# Fitting a minibinder to a DUF1367 family protein

A phenylalanine sits in the middle of this binding site, on a helix it shares with a histidine and an arginine. The target is a DUF1367 family protein from Caudoviricetes, possibly a single domain of it, and the binder is an 84-residue miniprotein.

Target: MKILVVKTLNGLKPAYDSDKEIFNKMPLNETFEIEYIKKRNVKFHRKFFSLLKLAYENQSDYRVLEDMRRDLLIVSGNYDEQVCKITGEVYKKAHSINFSNMDDLQFNEVYTSVKNVICKWLGIDNETLDEEINQYF

Starting binder: SEKFEELLKQMISILEKAKNSGEFSMEDRFEFADLAADLYDLNEPISEELISKLLDKIINGELTEEDMDFYVNIFKKLLEKEQQ

Modelled complex:
Amino acid sequence: MKILVVKTLNGLKPAYDSDKEIFNKMPLNETFEIEYIKKRNVKFHRKFFSLLKLAYENQSDYRVLEDMRRDLLIVSGNYDEQVCKITGEVYKKAHSINFSNMDDLQFNEVYTSVKNVICKWLGIDNETLDEEINQYF
Amino acid sequence: SEKFEELLKQMISILEKAKNSGEFSMEDRFEFADLAADLYDLNEPISEELISKLLDKIINGELTEEDMDFYVNIFKKLLEKEQQ
């Protein structure tokens, strides 16, 4: 049985109400052996793919998914500045996706920033988009 | 379990299709991520780090033929172990 926890200054706390429910059932004053594992929530990828799929299906500007993903990442602020070694010009290079090393906060920042760009770009209501995506959760 | 076997078979099939065709479509990448999320919910003994790193490569469009062979081999070994 696994629960999500957050390390605080006062010790490990359950992360969500469902984790708290399980945590409260654990016996007091008993020694447990535990293993901590950094959360690698593979559902991040499903959620982000759902967002990209929705955007891709509702536009006609891009014919290659990777071009759309790159532009969305750049416009949302998920890029590094690089210098072209041939011309000396500064250009923006979209981040590579690294969800395997992100916690919930880091993922949500990327997800939300890209979602906001999509909503502005395609004129999609945020609530409507959330309803479409949440069916994959 | 039977569901675990089913998911592994489908994930193998998607990767083999991508390798054989030379193209990993958005639809197939999404289906793979969906299957991986279902696999995660089964709480079976599979490395979450391994799956998450595979998914990073898939979403970036960076999965090589060698990567596909590597992960298919791992999934096939897990399938064989489950069937024993």
């Amino acid at each position: 049985m696994k629960i999500l926890v957050v390390k605080t200054l006062n010790g490990l706390k359950p992360a969500y109400d469902s984790d708290k429910e399980i945590f409260n059932k654990m016996p007091l004053n008993e020694t447990f052996e535990i293993e901590y594992i950094k959360k690698r929530n593979v559902k991040f990828h499903r959620k982000f793919f759902s967002l990209l799929k929705l955007a891709y299906e509702n536009q006609s500007d891009y014919r290659v998914l990777e071009d759309m993903r790159r532009d969305l990442l750049i416009v949302s602020g998920n890029y590094d500045e690089q210098v072209c070694k041939i011309t000396g010009e500064v250009y923006k290079k979209a981040h590579s996706i690294n969800f395997s090393n992100m916690d919930d906060l880091q993922f949500n920042e990327v997800y939300t920033s890209v979602k906001n760009v999509i909503c502005k770009w395609l004129g999609i209501d945020n609530e409507t988009l959330d309803e479409e995506i949440n069916q994959y959760f | 379990s039977e569901k675990f076997e089913e998911l592994l078979k489908q994930m193998i099939s998607i990767l083999e299709k991508a390798k054989n065709s030379g193209e990993f479509s958005m639809e197939d990448r999404f289906e793979f991520a969906d299957l991986a999320a279902d696999l995660y919910d089964l709480n079976e003994p599979i490395s979450e780090e391994l799956i998450s790193k595979l998914l990073d490569k898939i979403i970036n469009g960076e999965l090589t033929e060698e990567d596909m062979d590597f992960y298919v081999n791992i999934f096939k070994k897990l399938l064989e172990k489950e069937q024993q």

All structures and binding effects here are computed, and none was measured. The binder's second and third helices meet around that phenylalanine, target Phe49. Each variant is built from the best design so far and compared with it. Substitutions are always in the binder.

## Asp38Phe

Q: Binder Asp38 forms a salt bridge with target Arg46. What does Asp38Phe do?

A: It is expected to reduce affinity. The ring finds no steady partner, and removing a negative charge near the arginine probably hurts.

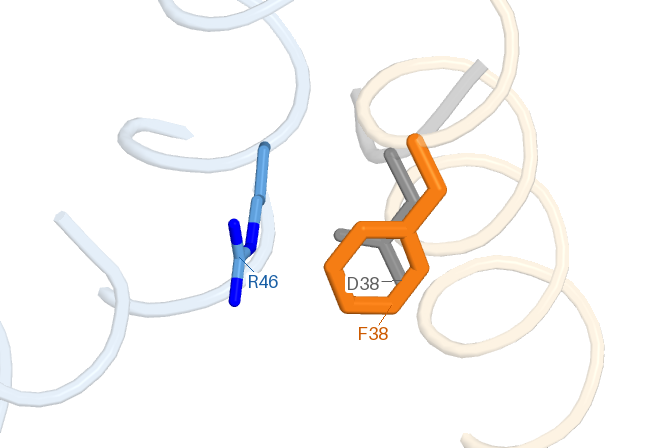
Asp38Phe beside target Arg46, with the old side chain gray, the new one orange and target residues blue. The close-ups each come from a single predicted structure, whose polar contacts are dashed; a bond that most other predictions lack is treated as absent in the text.

## Ala33Gly, Asn43Asp, Ile58Val

Q: Binder Ala33 and Ile58 rest on target Phe49, while Asn43 grazes target Lys2. What about Ala33Gly, Asn43Asp and Ile58Val?

A: Predicted affinity falls. Val58 still reaches the ring, but Gly33 hardly does, and Asp43 remains peripheral. Thinner packing and glycine's poor helix propensity may both contribute.

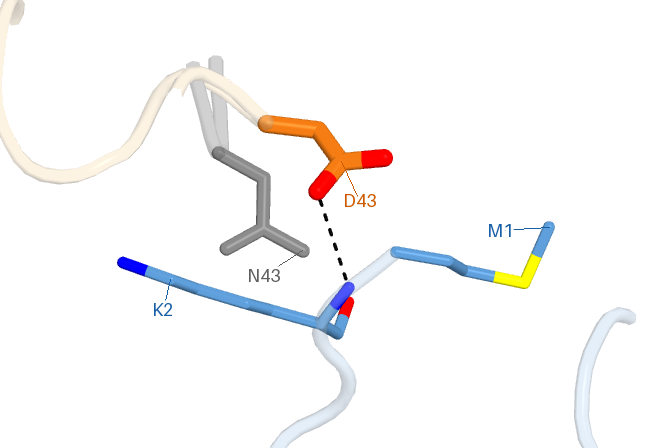
Asn43Asp with target Met1 and Lys2.

## Asp34Ile, Leu55Phe

Q: Binder Asp34 pairs with target Arg46, and Leu55 lies against target Val42 and His45. How do Asp34Ile and Leu55Phe fare?

A: A large loss of affinity is expected, and no reliable binding arrangement emerges. The missing charge or the bulkier ring could be responsible.

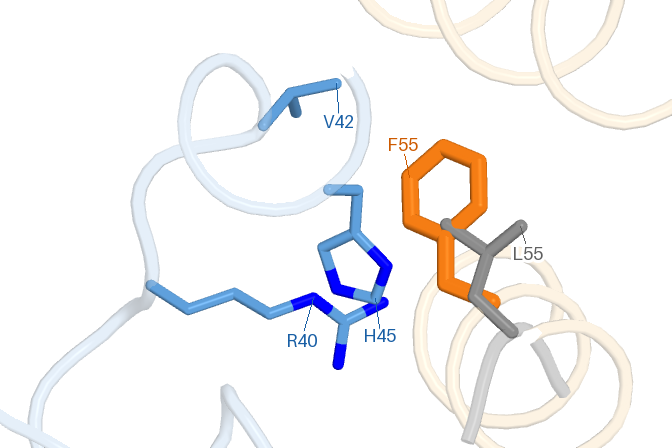
Leu55Phe with target Arg40, Val42 and His45.

## Ala33Glu, Leu55Gln, Glu62Lys

Q: Binder Ala33 touches target Phe49, Leu55 meets target Val42 and His45, and Glu62 brushes target Ser96. What follows from Ala33Glu, Leu55Gln and Glu62Lys?

A: The trio is expected to reduce affinity, although Gln55 and Lys62 add hydrogen bonds. Glu33 reaches target Arg46 while binder Asp34, Ala37 and Asp38 lose contacts with it, suggesting that the longer side chain disturbs that cluster.

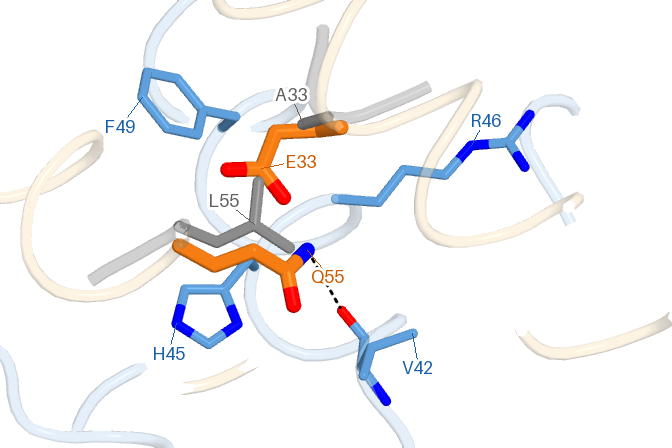
Ala33Glu and Leu55Gln with target Val42, His45, Arg46 and Phe49.

## Arg29Gln, Ile59Leu

Q: Binder Arg29 touches target Phe49 and pairs with Glu66, while Ile59 nestles among target Phe48, Phe49, Leu52 and Ile97. What do Arg29Gln and Ile59Leu bring?

A: Predicted affinity is about the same, so neither is kept. Gln29 gives up the salt bridge, and Leu59 trades target Leu52 for Phe99. Gains and losses may cancel.

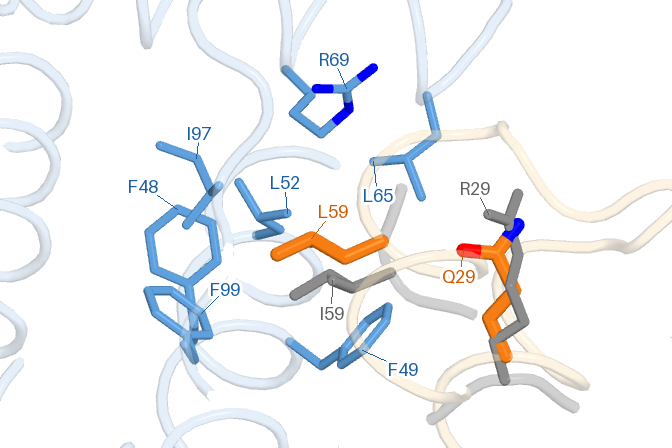
Ile59Leu and Arg29Gln with target Phe48, Phe49, Leu52, Leu65, Ile97 and Phe99.

## Glu48Ile, Ile58Leu, Ile59Val

Q: Binder Glu48 skims target Arg40 and Val42, Ile58 touches target Phe49, and Ile59 occupies the hydrophobic pocket. How about Glu48Ile, Ile58Leu and Ile59Val?

A: They are expected to reduce affinity sharply. Leu58 keeps its contact and Ile48 stays marginal, but Val59 reaches neither target Leu52 nor Ile97. An underfilled pocket is one plausible cause.

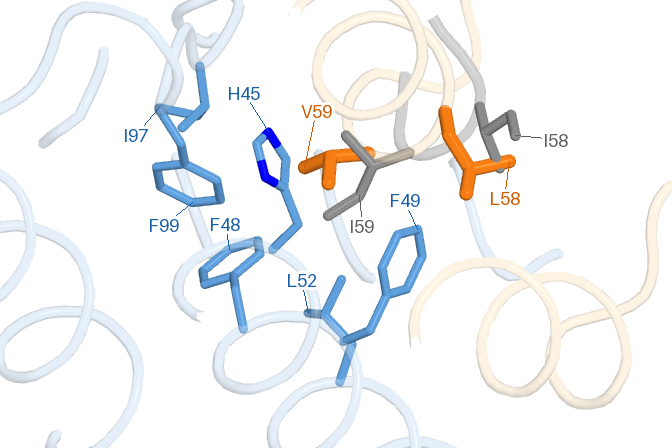
Ile59Val and Ile58Leu with target Phe48, Phe49, Leu52 and Ile97.

## Ser52Leu

Q: Binder Ser52 sits against target Ser100. What happens with Ser52Leu?

A: Weaker binding is predicted. Leucine adds contacts with target Arg40 and Val42, so the contacts alone do not explain the loss.

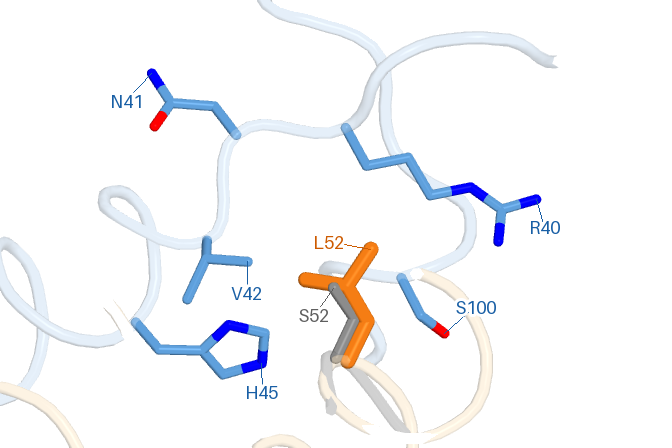
Ser52Leu with target Arg40, Val42 and Ser100.

## Glu49Leu, Leu55His

Q: Binder Glu49 only just reaches target Arg40, and Leu55 covers target Val42 and His45. What comes of Glu49Leu and Leu55His?

A: Expected affinity drops, and the binder shifts. Leu49 has no steady partner, while His55 hydrogen-bonds to target His45 but leaves Val42. The polar bond may be a poor exchange for hydrophobic packing.

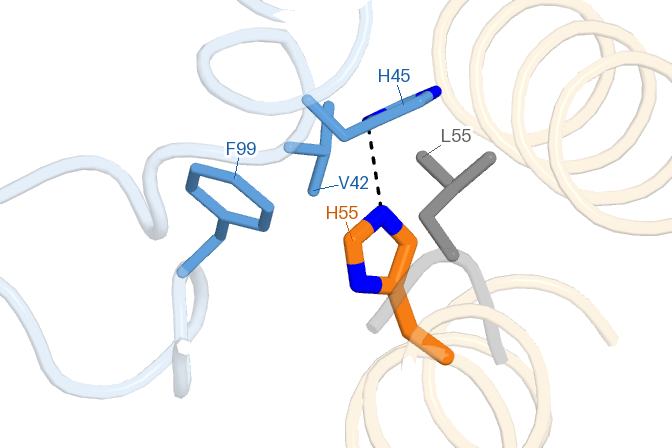
Leu55His with target Val42, His45 and Phe99.

## Met26Ala, Ile59Leu

Q: Binder Met26 spans target Leu52, Lys53, Tyr56 and Leu65, and Ile59 sits in the pocket by target Phe48. What do Met26Ala and Ile59Leu do?

A: The pair is expected to enhance affinity, and both carry forward. Ala26 keeps target Tyr56 and Leu65, while binder Phe30 gains both, plus target Leu52, apparently using space the methionine vacates. Leu59 adds packing against target Arg69 and Phe99. Neither substitution is tested alone.

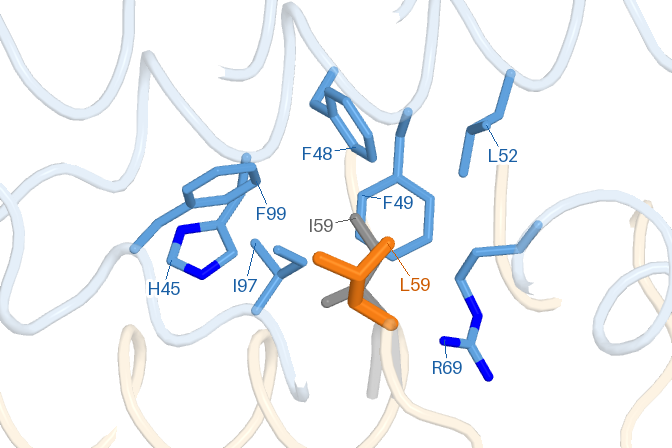
Ile59Leu with target Phe48, Phe49, Leu52, Arg69, Ile97 and Phe99.

## Phe30Thr, Glu48Met, Glu62Phe

Q: Binder Phe30 now contacts target Phe49, Leu52, Lys53, Tyr56 and Leu65. Glu48 and Glu62 hydrogen-bond to target Arg40 and Ser96, respectively. What about Phe30Thr, Glu48Met and Glu62Phe?

A: Predicted affinity plunges, with no dependable model of the complex. Threonine probably cannot fill the ring's place, though two hydrogen-bonding side chains are also gone.

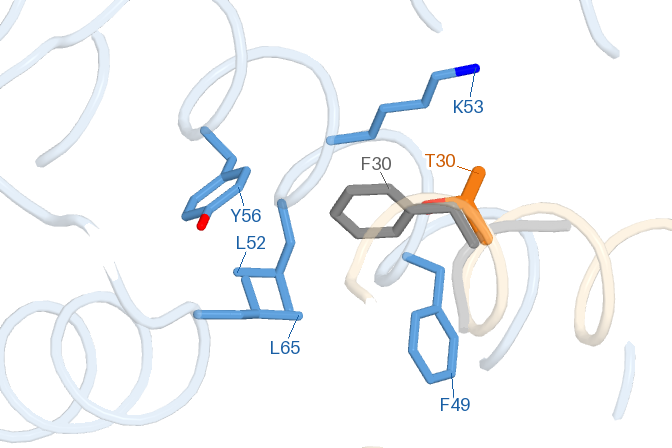
Phe30Thr, overlaid on the earlier design's pose, with target Phe49, Leu52, Lys53, Tyr56 and Leu65.

## Asp38Glu, Glu48Thr

Q: Binder Asp38 pairs with target Arg46, and Glu48 bonds to the backbone of target Arg40. How do Asp38Glu and Glu48Thr compare?

A: They are expected to leave affinity largely unchanged and are set aside. Thr48 preserves the backbone bond. Glu38 loses the salt bridge but, unlike phenylalanine, keeps the negative charge, which may suffice.

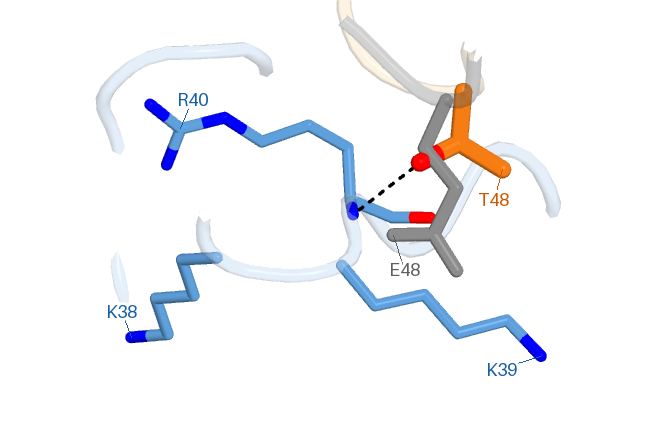
Glu48Thr with target Lys38, Lys39 and Arg40, the old binder overlaid on the new pose.

## Arg29Gln

Q: Binder Arg29 still forms a salt bridge with target Glu66. What does Arg29Gln do alone?

A: It is expected to enhance affinity and joins the best design so far. Glutamine hydrogen-bonds to the same glutamate. It made no such bond when Met26 was present, so its benefit may depend on its neighbors.

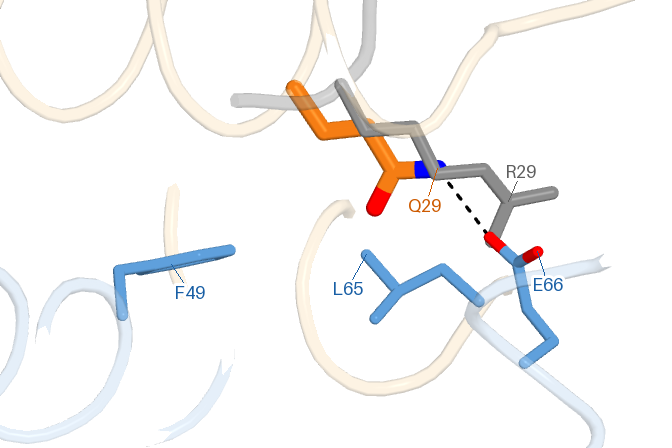
Arg29Gln with target Phe49, Leu65 and Glu66.

## Asp41Glu

Q: In this design, binder Asp41 pairs with target Arg46. What is the effect of Asp41Glu?

A: Predicted affinity holds steady, and aspartate stays. Glu41 scarcely reaches the arginine, suggesting that this particular salt bridge is dispensable.

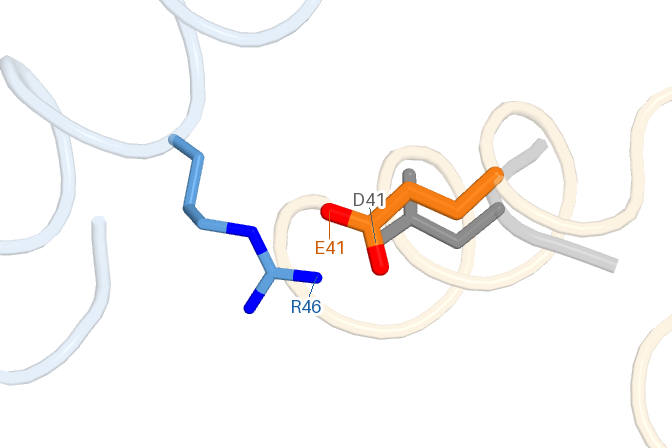
Asp41Glu with target Arg46.

## Phe30His, Leu55Phe, Asp56Ser

Q: Binder Phe30 covers the patch around target Leu52, Leu55 touches target His45, and Asp56 hydrogen-bonds to target His45, Phe99 and Ser100. What follows from Phe30His, Leu55Phe and Asp56Ser?

A: Much weaker binding is expected, and the binder's placement becomes uncertain. Three central contacts change at once, so none can be singled out.

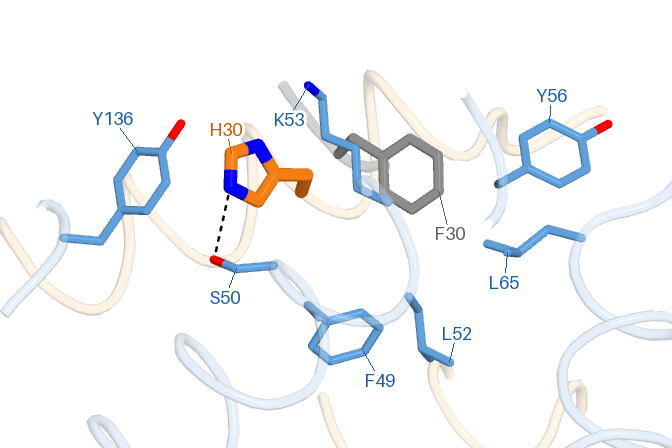
Phe30His with target Phe49, Leu52, Lys53, Tyr56 and Leu65.

## Tyr40Ala, Glu44Asp, Pro45Lys

Q: Binder Tyr40 leans on target Lys39 and Val42, while loop residues Glu44 and Pro45 make no lasting contact. What about Tyr40Ala, Glu44Asp and Pro45Lys?

A: Together they are expected to enhance affinity, and all three are kept. Ala40 retains target Val42, and binder Glu48 gains packing and a backbone hydrogen bond there. Removing the ring may make room, though the loop substitutions, still out of contact, could act indirectly.

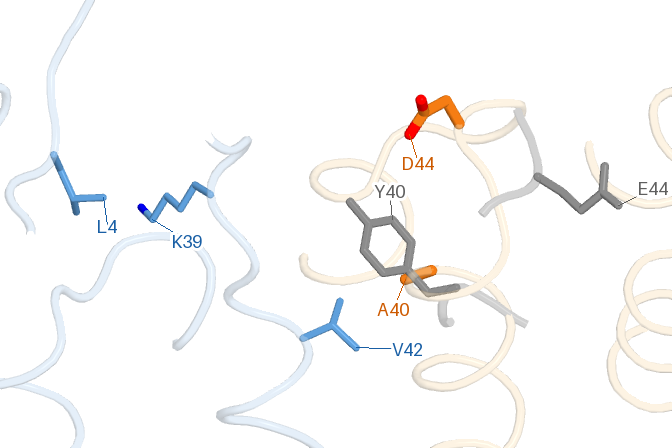
Tyr40Ala and Glu44Asp with target Leu4, Lys39 and Val42.

## Ala26Val, Gln29Leu, Asp56Lys

Q: Binder Ala26 and Gln29 touch target Leu65, Gln29 bonds to target Glu66, and Asp56 bonds to target His45, Phe99 and Ser100. How do Ala26Val, Gln29Leu and Asp56Lys fare?

A: Predicted affinity falls steeply, and the binder moves. Val26 keeps its packing, but Leu29 and Lys56 lose those hydrogen bonds. Lysine cannot accept hydrogen bonds as a carboxylate does, which likely contributes.

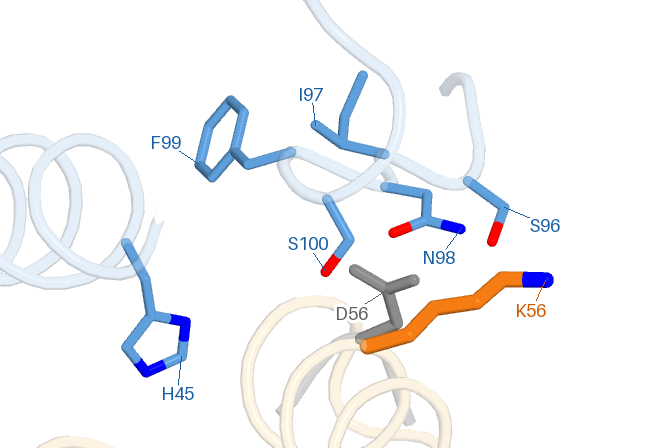
Asp56Lys with target His45, Asn98, Phe99 and Ser100.

## Ala33Ile, Asn60Val

Q: Binder Ala33 rests on target Phe49, and Asn60 hydrogen-bonds to the backbone of target Ile97. What do Ala33Ile and Asn60Val do?

A: They are expected to reduce affinity. Ile33 gains no new partner, Val60 cannot make the hydrogen bond, and binder Glu62 releases target Ser96. A looser hold on this target loop may be the cause.

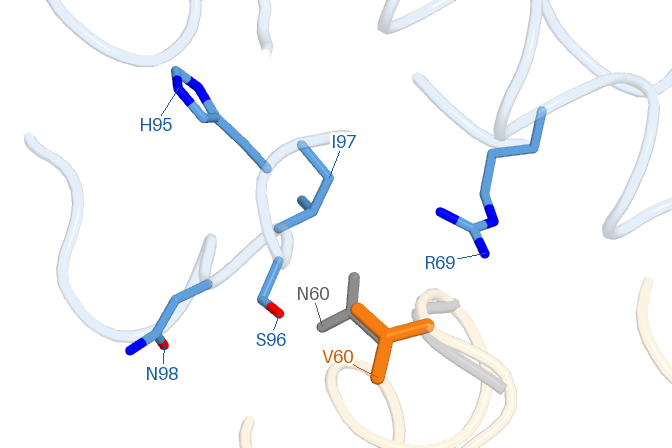
Asn60Val with target Ser96, Ile97 and Asn98.

## Ala33Leu, Leu59Glu

Q: Binder Ala33 touches target Phe49, and Leu59 sits among target Phe48, Phe49, Ile97 and Phe99. What happens with Ala33Leu and Leu59Glu?

A: A large drop in affinity is predicted. Leu33 spreads onto target His45 and Arg46. Glu59 leaves target Phe48 and bonds to His45, which loses its bond to binder Asp56. Placing a charge in this oily pocket is probably costly.

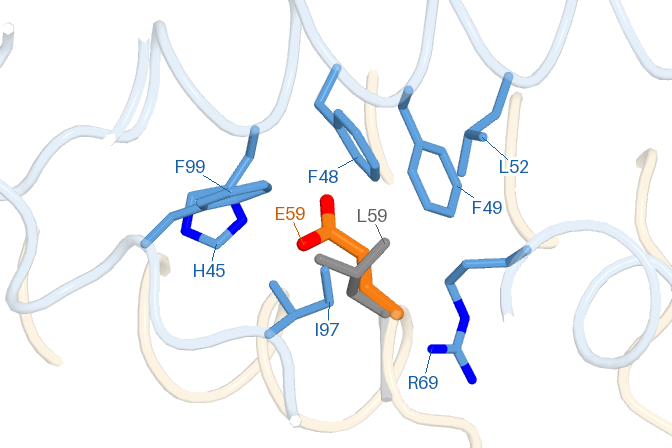
Leu59Glu with target His45, Phe48, Phe49, Ile97 and Phe99.

## Gln29Arg, Phe30Tyr

Q: Binder Gln29 contacts target Leu65 and Glu66, and Phe30 reaches from target Phe49 to Tyr56 and Leu65. What about Gln29Arg and Phe30Tyr?

A: The pair is expected to reduce affinity greatly. Arg29 restores the salt bridge, undoing an earlier gain. Tyr30 bonds to the target backbone at Leu52 and Lys53 but abandons Tyr56 and Leu65, so its hydroxyl may pull the ring out of place.

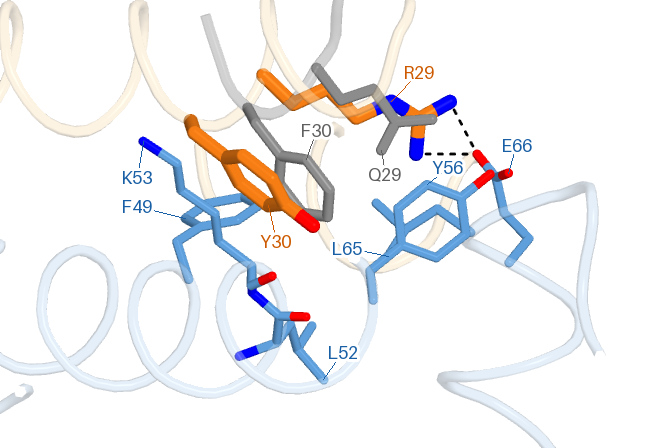
Phe30Tyr and Gln29Arg with target Phe49, Leu52, Lys53, Tyr56, Leu65 and Glu66.

## What this target wants from a binder

The best design overall carries Met26Ala, Arg29Gln, Tyr40Ala, Glu44Asp, Pro45Lys and Ile59Leu. Its interface is modelled confidently, and its predicted affinity is far higher than the starting binder's.

Final binder: SEKFEELLKQMISILEKAKNSGEFSAEDQFEFADLAADLADLNDKISEELISKLLDKILNGELTEEDMDFYVNIFKKLLEKEQQ

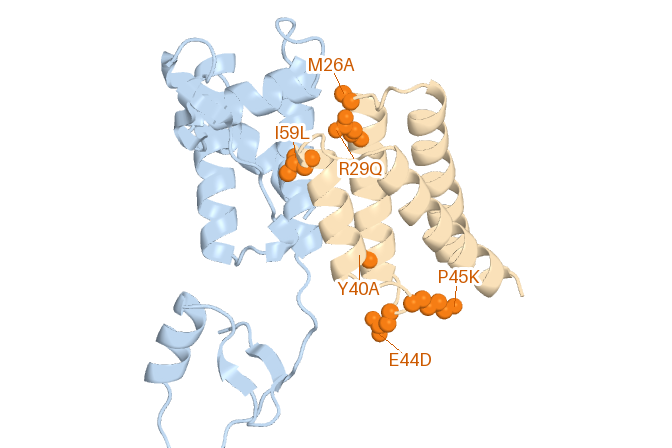
The final complex, with the target pale blue, the binder pale orange and the substituted side chains as orange spheres.

The predictions favor a hydrophobic center around target Phe49, built from binder Phe30, Ile58 and Leu59, with Leu55 covering target Val42 and His45. They also favor small side chains at binder positions 26, 33, 40 and 52.

Around that center, the preferred polar partners are binder Asp56 for target His45 and the backbone of Phe99 and Ser100, binder Asn60 for the target Ile97 backbone, and binder Gln29 for target Glu66. Acidic residues at binder positions 34 and 38 suit target Arg46.

The models argue against polar replacements at binder positions 30, 55 and 59, a shorter side chain at 59, and losing the carboxylate at 56. These warnings come from combined substitutions, so individual blame is uncertain. Extra bulk also calls for caution, since Ser52Leu adds contacts yet lowers predicted affinity.